Scientist: The target is PTS sugar transporter subunit IIA from Megamonas.

Target sequence: MKNLILTSPIPGELIALNKVKDPAFSSGAMGAGCGIVPSEGKVFAPFDAKVEVLFETKHAIGLTGTDGESILIHIGIDTLNGKPFHNLVNQGDTVKKGDLLLTFDIDEIKKAGYDVTTPYLVTNAFDYDEITIKNDDQVILAKSAQKDDEDTKNNNISENNAIDTNSKNLLSVD

Starting minibinder: MTEEEKESANRLVGNLLLKTMRRHLKKIKTEEELEEAKKLYTEAAELEPFKDIKKEMFKMLEEAKEAVKEYIKENQ

Computed backbone of the complex, before any changes:
Amino acid sequence: MKNLILTSPIPGELIALNKVKDPAFSSGAMGAGCGIVPSEGKVFAPFDAKVEVLFETKHAIGLTGTDGESILIHIGIDTLNGKPFHNLVNQGDTVKKGDLLLTFDIDEIKKAGYDVTTPYLVTNAFDYDEITIKNDDQVILAKSAQKDDEDTKNNNISENNAIDTNSKNLLSVD
Amino acid sequence: MTEEEKESANRLVGNLLLKTMRRHLKKIKTEEELEEAKKLYTEAAELEPFKDIKKEMFKMLEEAKEAVKEYIKENQ
């Protein structure tokens, strides 16, 4: 069993992913996660990571964590006019938890008529049984471990026998 | 953001989807996992705006179907 606990990379309110008004994100095909309604236009690294991709428009960034977490942060919904995004890092960079990665202008985006809601997705959600995303005030269960008694159906054959995914699941330590 | 920049950004999202999908499908070893992935990615492919990316998604699902079938047969 592998559980992932993440902090929000952007100050703001967490909302359920299904409230994000873009099916490309809310469908779950890009990953499990949440939406963030930003209170500040700052994106911080949620863990030690490599910047796997930075969009040329600077509104989206993908990170791969040192423990294998893969995430996407996509600032805003729909296309934005103007260029209210500023990167402080580049694709390929290594970053530490808490580093400021991007800034954006919330007021400019809103004045242009766009939704600032920001999808925050774990793009390798299939590697985890449970995913929790939190900030100081909120906890969102982005992916539920739906295990009933006993039968942890993802047990356990060893990786070498090759049928069962031995996707490494972090056992609950609690 | 120009129309070219918008199209480039949207294609990059689609390419990230393909990368994610490939990693997921490579780990599938059971019919149940395959059916769940097929449901998820068929719905996503119907929403994909770029025909070449959509076509690749369906191709990957067919390849995964054959790979799972072969895997199961080899491990009997």
């Amino acid at each position: 069993m592998k559980n992932l606990i993440l902090t929000s990379p952007i100050p703001g309110e967490l909302i359920a992913l299904n409230k994000v008004k873009d099916p490309a994100f809310s469908s779950g095909a890009m990953g499990a996660g949440c939406g963030i309604v930003p209170s500040e236009g700052k994106v911080f690294a949620p863990f030690d990571a490599k910047v796997e991709v930075l969009f040329e428009t600077k509104h989206a960034i993908g990170l791969t964590g040192t423990d294998g977490e893969s995430i996407l942060i996509h600032i805003g919904i729909d296309t934005l006019n103007g260029k209210p995004f500023h990167n402080l890092v580049n694709q390929g960079d290594t970053v530490k938890k808490g580093d400021l990665l991007l800034t954006f202008d919330i007021d400019e985006i809103k004045k242009a008529g766009y939704d600032v809601t920001t999808p925050y997705l774990v793009t390798n959600a299939f590697d985890y049984d449970e995913i929790t995303i939190k900030n100081d005030d909120q906890v969102i269960l982005a992916k539920s471990a739906q295990k009933d008694d006993e039968d942890t159906k993802n047990n356990n054959i060893s990786e070498n026998n090759a049928i069962d995914t031995n996707s490494k699941n972090l056992l609950s330590v609690d | 953001m120009t129309e070219e920049e918008k199209e480039s950004a949207n294609r990059l999202v689609g390419n990230l989807l393909l990368k994610t999908m490939r990693r997921h499908l490579k780990k599938i070893k059971t019919e149940e996992e395959l059916e769940e992935a097929k449901k998820l990615y068929t719905e996503a492919a119907e929403l994909e705006p770029f025909k070449d990316i959509k076509k690749e998604m369906f191709k990957m699902l067919e390849e995964a179907k054959e790979a799972v079938k072969e895997y199961i047969k080899e491990n009997q």

All structures and binding outcomes here come from computation, not measurement.

The first design changes binder Lys6 to Thr and Leu17 to Trp. Lys6 has no lasting contact with the target, while Leu17 rests on target Ala29 and Met30. Can the pair be regarded as beneficial for binding?

Colleague: No, it is predicted to be detrimental, so the starting design remains the current lead. The variant cannot be placed reliably on the target. Tryptophan may be too bulky here, but neither substitution can be blamed alone.

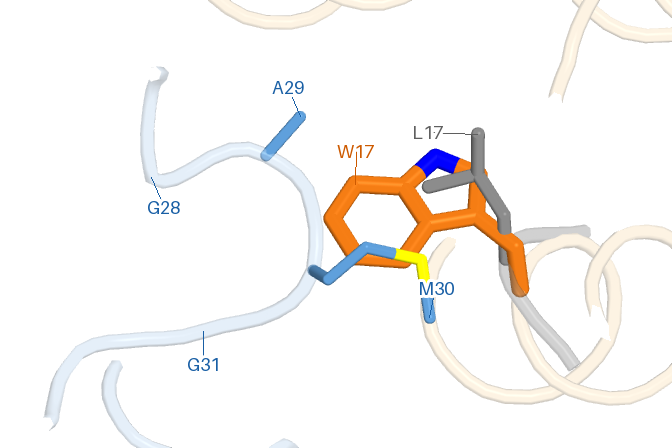
Binder Leu17 to Trp, laid onto the starting pose near target Ala29 and Met30, with the old side chain gray, the new one orange and target residues blue. In every panel, a dashed line is a polar contact in that particular model; the description keeps to bonds found in a majority of the models.

Scientist: Binder Leu12 touches target Phe55, and binder Lys27 touches target Phe126 and forms a salt bridge with Asp127. Is binding worse or better with Leu12 to Lys and Lys27 to Thr?

Colleague: Neither; predicted binding is about unchanged, and the current lead stays. In a shifted pose, Lys12 lies against target Val53 and Phe55 and hydrogen-bonds to the Leu54 backbone, while Thr27 has no stable partner. A gain may offset a loss, or both may matter little.

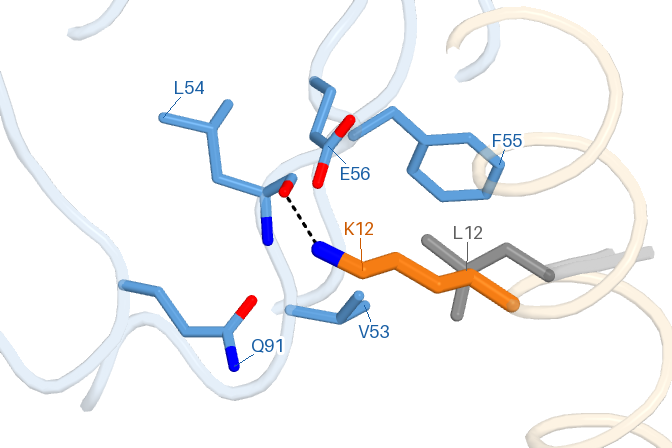
Binder Leu12 to Lys, beside target Val53, Leu54 and Phe55.

Scientist: Binder Val13, in the first helix, contacts target Met30. Would Val13 to Leu make it bind any differently?

Colleague: Yes, it is predicted to bind far more strongly, and this becomes the current lead. Leu13 meets target Phe55 as the pose moves, bringing binder Lys6 to target Leu80 and binder Arg23 to target Asn124. The longer hydrophobic side chain probably fills this nonpolar patch better.

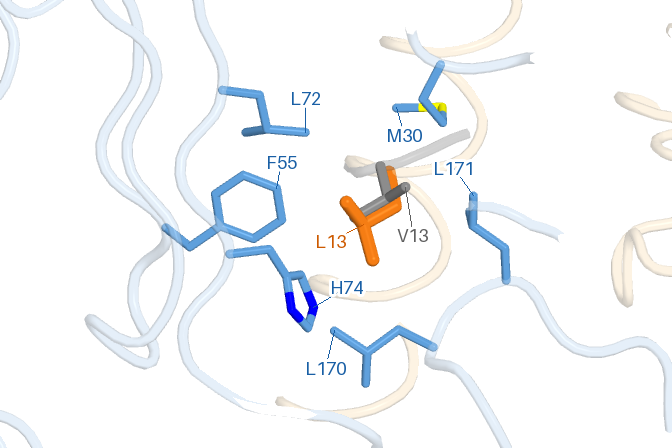
Binder Val13 to Leu, among target Met30, Phe55 and Leu72.

Scientist: Binder Thr20, two turns along, sits against target Met30. True or false: Thr20 to Ile would outperform the current lead.

Colleague: True, it is expected to bind better, and it is carried forward. Ile20 touches both Met30 and Thr123 of the target, while binder Arg23 trades target Asn124 for Phe126. Isoleucine keeps threonine's branched shape but replaces the hydroxyl with hydrocarbon, which likely suits the methionine.

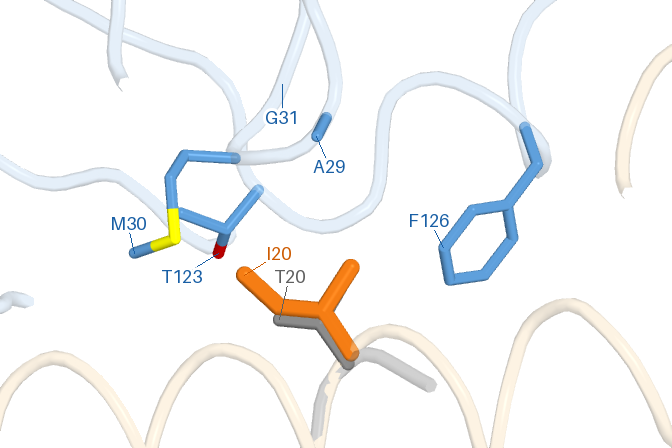
Binder Thr20 to Ile, near target Met30, Thr123 and Phe126.

Scientist: Binder Leu12 now lies against target Val53 and Phe55. Is Leu12 to Glu an upgrade or a downgrade?

Colleague: Neither; the prediction is a sideways move, and the current lead stands. Glu12 keeps target Phe55 and hydrogen-bonds to the Glu56 backbone. Binder Leu16 moves from target Phe55 to Met30 and Leu72, binder Lys19 forms a salt bridge with target Glu52, and binder Met1 leaves target Leu80. These exchanges may roughly cancel.

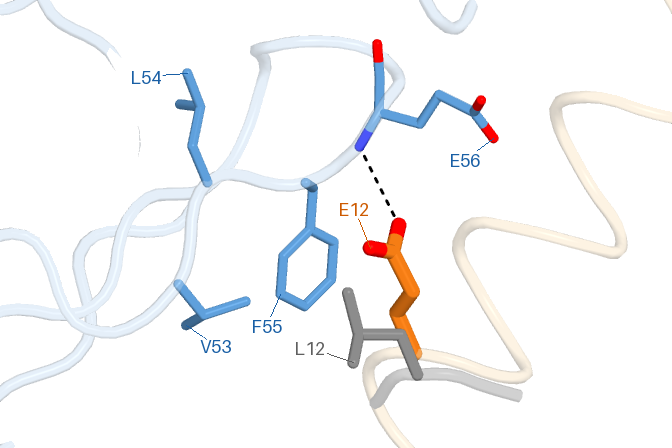
Binder Leu12 to Glu, alongside target Val53, Phe55 and Glu56.

Scientist: Binder Leu13 nestles among target Phe25, Met30 and Phe55. Does Leu13 to Ser weaken or strengthen the association?

Colleague: It weakens the modelled association, so Leu13 stays. Ser13 only grazes target Met30 and Phe55. The pose shifts, and binder Leu16 and Phe50 reach target Met30, but that apparently cannot make up for a small polar residue in a hydrophobic site.

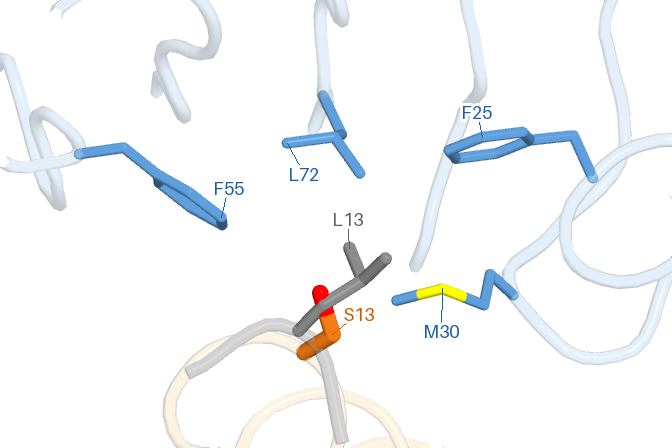
Binder Leu13 to Ser, with target Phe25, Met30 and Phe55.

Scientist: At that same site, can binder Leu13 to Pro be regarded as beneficial?

Colleague: No, it is computed to be detrimental and is set aside. Pro13 just brushes target Met30 in an altered pose. Binder Leu16 and Phe50 gain contacts, but Met1, Leu12 and Leu17 lose some. Like serine, proline probably underfills the site, and it may also distort the helix.

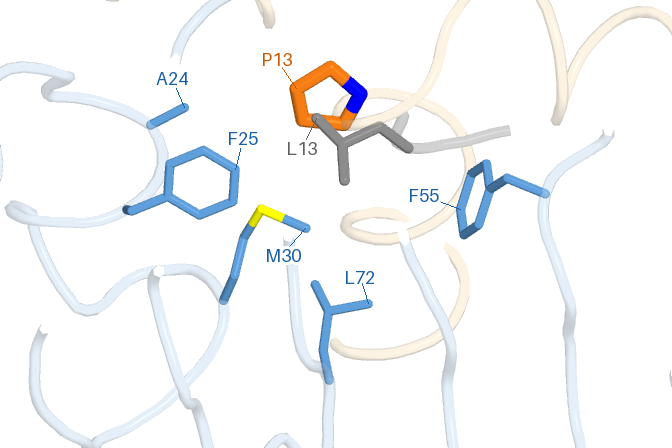
Binder Leu13 to Pro, with target Phe25, Met30 and Phe55.

Scientist: Binder Ser8 skims target Glu56, and binder Leu12 still touches target Val53 and Phe55. Is binding worse or better with Ser8 to Leu and Leu12 to Glu?

Colleague: Better, by prediction, and both enter the current lead. Leu8 rests on target Glu56, while Glu12 touches target Phe55 and Glu56 and hydrogen-bonds to the latter's backbone. Binder Leu16 gains target Met30 and Leu72, binder Phe50 gains target Ala24, and binder Met1 loses target Thr57. Since Glu12 alone makes little difference, Leu8 seems to supply the gain, possibly with Glu12's help, by covering the hydrocarbon stem of the target's glutamate.

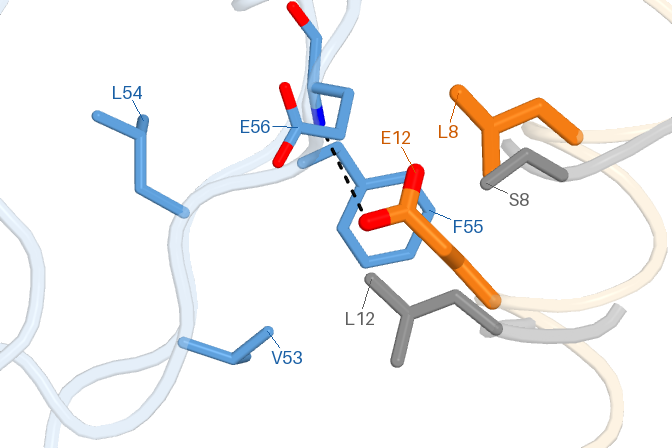
Binder Ser8 to Leu and Leu12 to Glu, beside target Phe55 and Glu56.

Scientist: Binder Lys6 hardly reaches target Leu80, and binder Leu40, in the second helix, lies over target Gly28 and Ala29. Would Lys6 to Met with Leu40 to Tyr bind any differently?

Colleague: Yes, far more weakly in the prediction, so neither is kept. Met6 contacts target Leu80, but Tyr40 exchanges leucine's partners for target Leu170, and binder Phe50 loses target Ala24 and Met30. The ring may fit poorly where leucine lies, though its effect is not isolated.

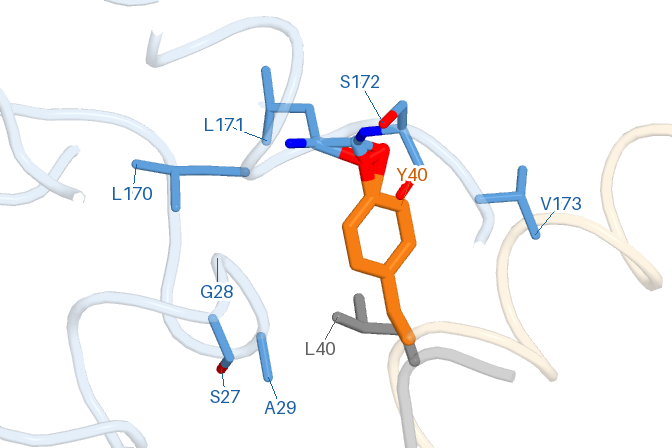
Binder Leu40 to Tyr, near target Gly28, Ala29 and Leu170.

Scientist: Binder Ile20 spans target Met30 and Thr123. True or false: Ile20 to Gln would outperform the current lead.

Colleague: False, it is predicted to underperform by a wide margin, and Ile20 stays. Gln20 touches and hydrogen-bonds to target Thr123 but gives up Met30, while binder Phe50 leaves target Ala24 and Met30. The hydrogen bond seems poor payment for the lost hydrophobic packing.

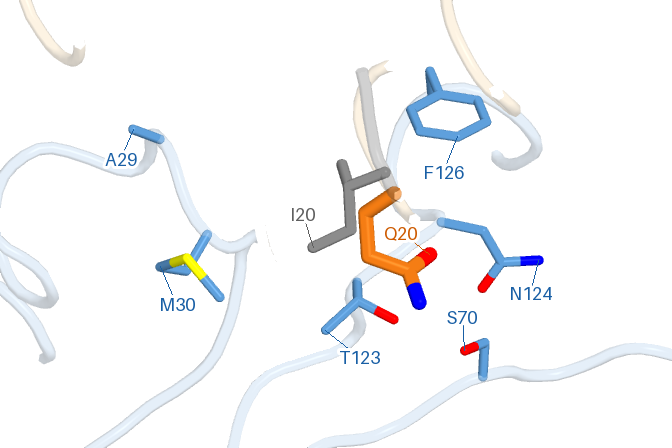
Binder Ile20 to Gln, near target Met30 and Thr123.

Scientist: Binder Leu17 covers target Ala29 and Met30. Is Leu17 to Tyr an upgrade or a downgrade?

Colleague: A large predicted downgrade, so Leu17 remains. Tyr17 keeps the same partners, but the pose moves: binder Leu40 loses target Gly28, and binder Phe50 loses target Ala24 and Met30. The larger ring may wedge neighbouring parts of the interface apart.

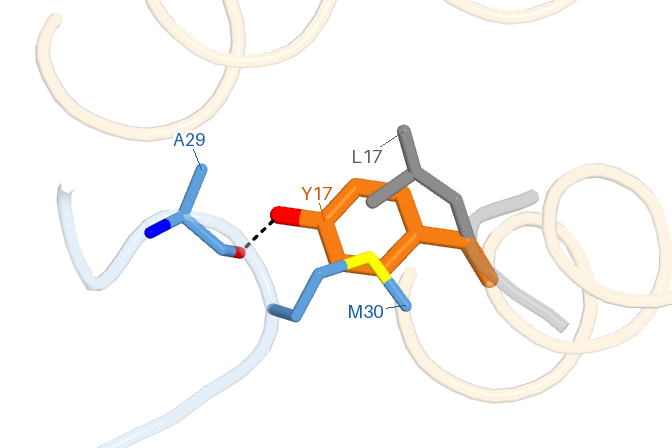
Binder Leu17 to Tyr, against target Ala29 and Met30.

Scientist: With binder Leu17 on target Ala29 and Met30, and binder Ile20 on target Met30 and Thr123, do Leu17 to Phe and Ile20 to Ala weaken or strengthen the association?

Colleague: They greatly weaken the computed association and are dropped. Phe17 retains leucine's partners, Ala20 reaches only target Thr123, and binder Leu40 loses target Gly28. Too much bulk at one position and too little at the other could both contribute.

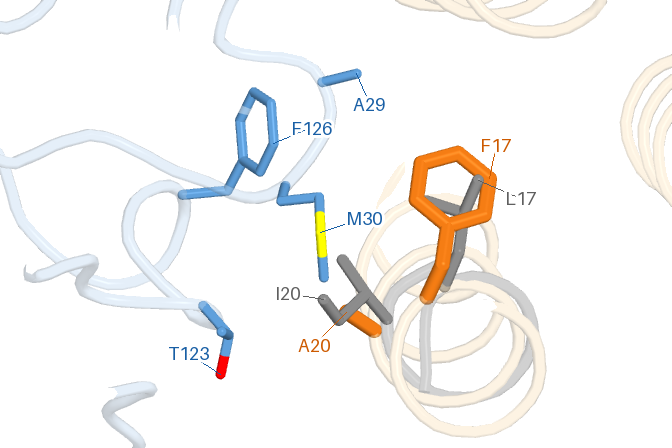
Binder Leu17 to Phe and Ile20 to Ala, with target Ala29, Met30 and Thr123.

Scientist: Binder Met1 touches target Leu80, and binder Glu12 meets target Phe55 and Glu56, bonding to the latter's backbone. Can Met1 to Ile with Glu12 to Asp be regarded as beneficial?

Colleague: No, the pair is predicted to be inconsequential, and the current lead holds. Ile1 touches target Leu80 and Tyr114, and its backbone hydrogen-bonds to that tyrosine. The shorter Asp12 keeps target Phe55 and the backbone bond but no longer packs against Glu56. The differences may be small or may balance out.

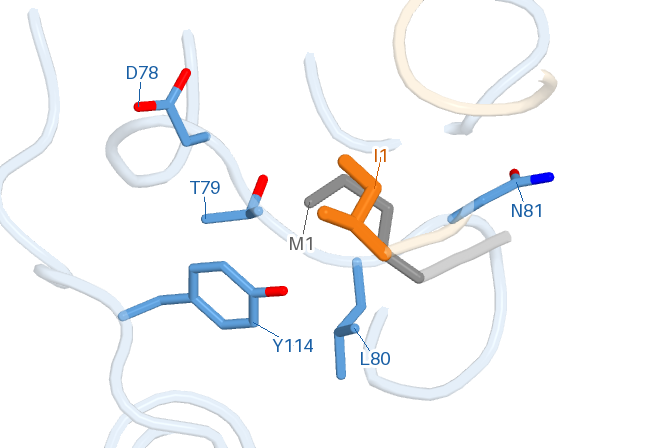
Binder Met1 to Ile, near target Leu80 and Tyr114.

Scientist: Binder Leu17 sits on target Ala29 and Met30, and binder His24 on target Phe126. Is binding worse or better with Leu17 to Asn and His24 to Arg?

Colleague: Far worse, as modelled, so neither is adopted. Arg24 keeps target Phe126, but Asn17 holds only target Met30. Binder Met1 loses target Leu80, and binder Phe50 loses target Ala24 and Met30. A polar amide on a nonpolar patch is a plausible cause, although the arginine may share responsibility.

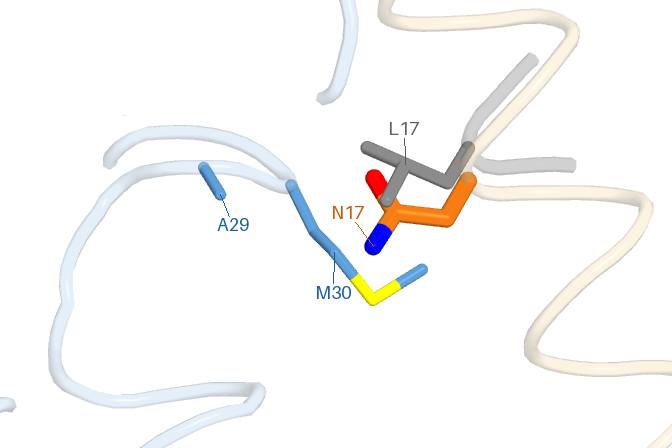
Binder Leu17 to Asn, beside target Ala29 and Met30.

Scientist: Binder Leu40 contacts target Gly28 and Ala29, and binder Tyr41 also meets that alanine. Is Leu40 to Phe with Tyr41 to Phe any different in binding?

Colleague: Yes, it is expected to bind far more weakly, and the current lead is retained. Phe40 keeps leucine's partners and adds target Leu170 and Leu171, while Phe41 merely grazes target Phe126. Binder Arg23 and Pro49 gain contacts, but binder Leu17 loses target Ala29 and binder Lys27 loses target Phe126. These mixed changes do not readily explain so large a drop.

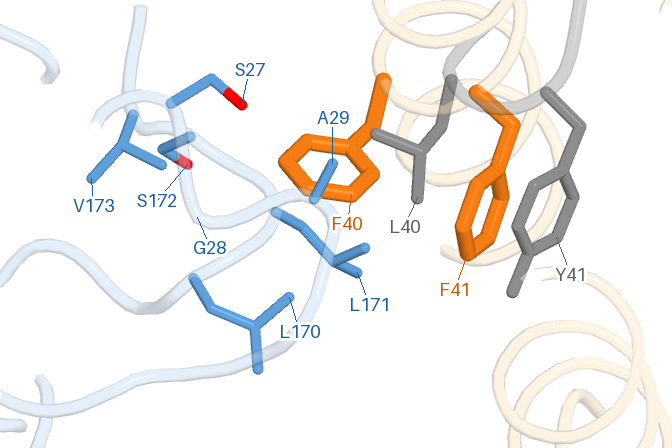
Binder Leu40 to Phe and Tyr41 to Phe, near target Gly28, Ala29, Leu170 and Leu171.

Scientist: Which design ranks best overall?

Colleague: The one carrying Ser8 to Leu, Leu12 to Glu, Val13 to Leu and Thr20 to Ile. It is predicted to bind far better than the start, with a confidently modelled interface.

Its sequence: MTEEEKELANRELGNLLLKIMRRHLKKIKTEEELEEAKKLYTEAAELEPFKDIKKEMFKMLEEAKEAVKEYIKENQ

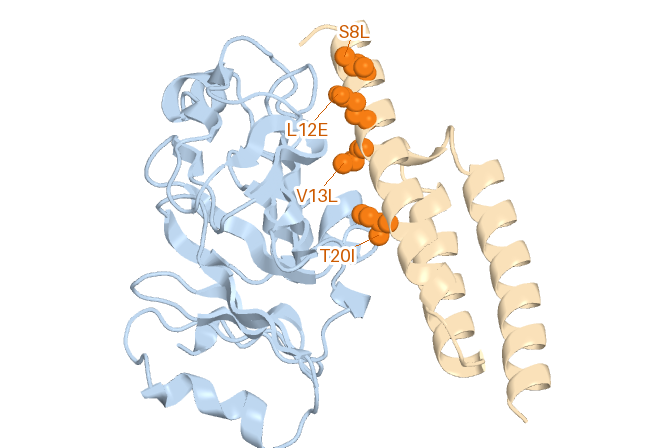
The whole final complex, with the target pale blue, the binder pale orange and side chains that differ from the start as orange spheres.

Scientist: So what does this target want from a binder?

Colleague: The predictions favor branched aliphatic side chains gathered around target Met30. Binder Leu13 also reaches target Phe25 and Phe55, binder Leu17 covers target Ala29, and binder Ile20 extends to target Thr123. They also favor binder Leu8 against target Glu56, at least alongside binder Glu12, whose position appears to tolerate both nonpolar and charged residues.

Around that core, binder Leu16 meets target Met30 and Leu72, binder Leu40 covers target Gly28 and Ala29, and binder Phe50 lies on target Ala24 and Met30. Binder Arg23, His24 and Lys27 flank target Phe126, and binder Lys19 and Lys27 pair with target Glu52 and Asp127, though no design isolates the value of these contacts.

On the binder, the predictions disfavor serine or proline at 13, tyrosine at 17 and glutamine at 20. With less certainty, because they come in paired substitutions, they also disfavor other aromatics or asparagine at 17, alanine at 20 and aromatics at 40. In the core, they favor a close hydrophobic fit over extra bulk or an added hydrogen bond.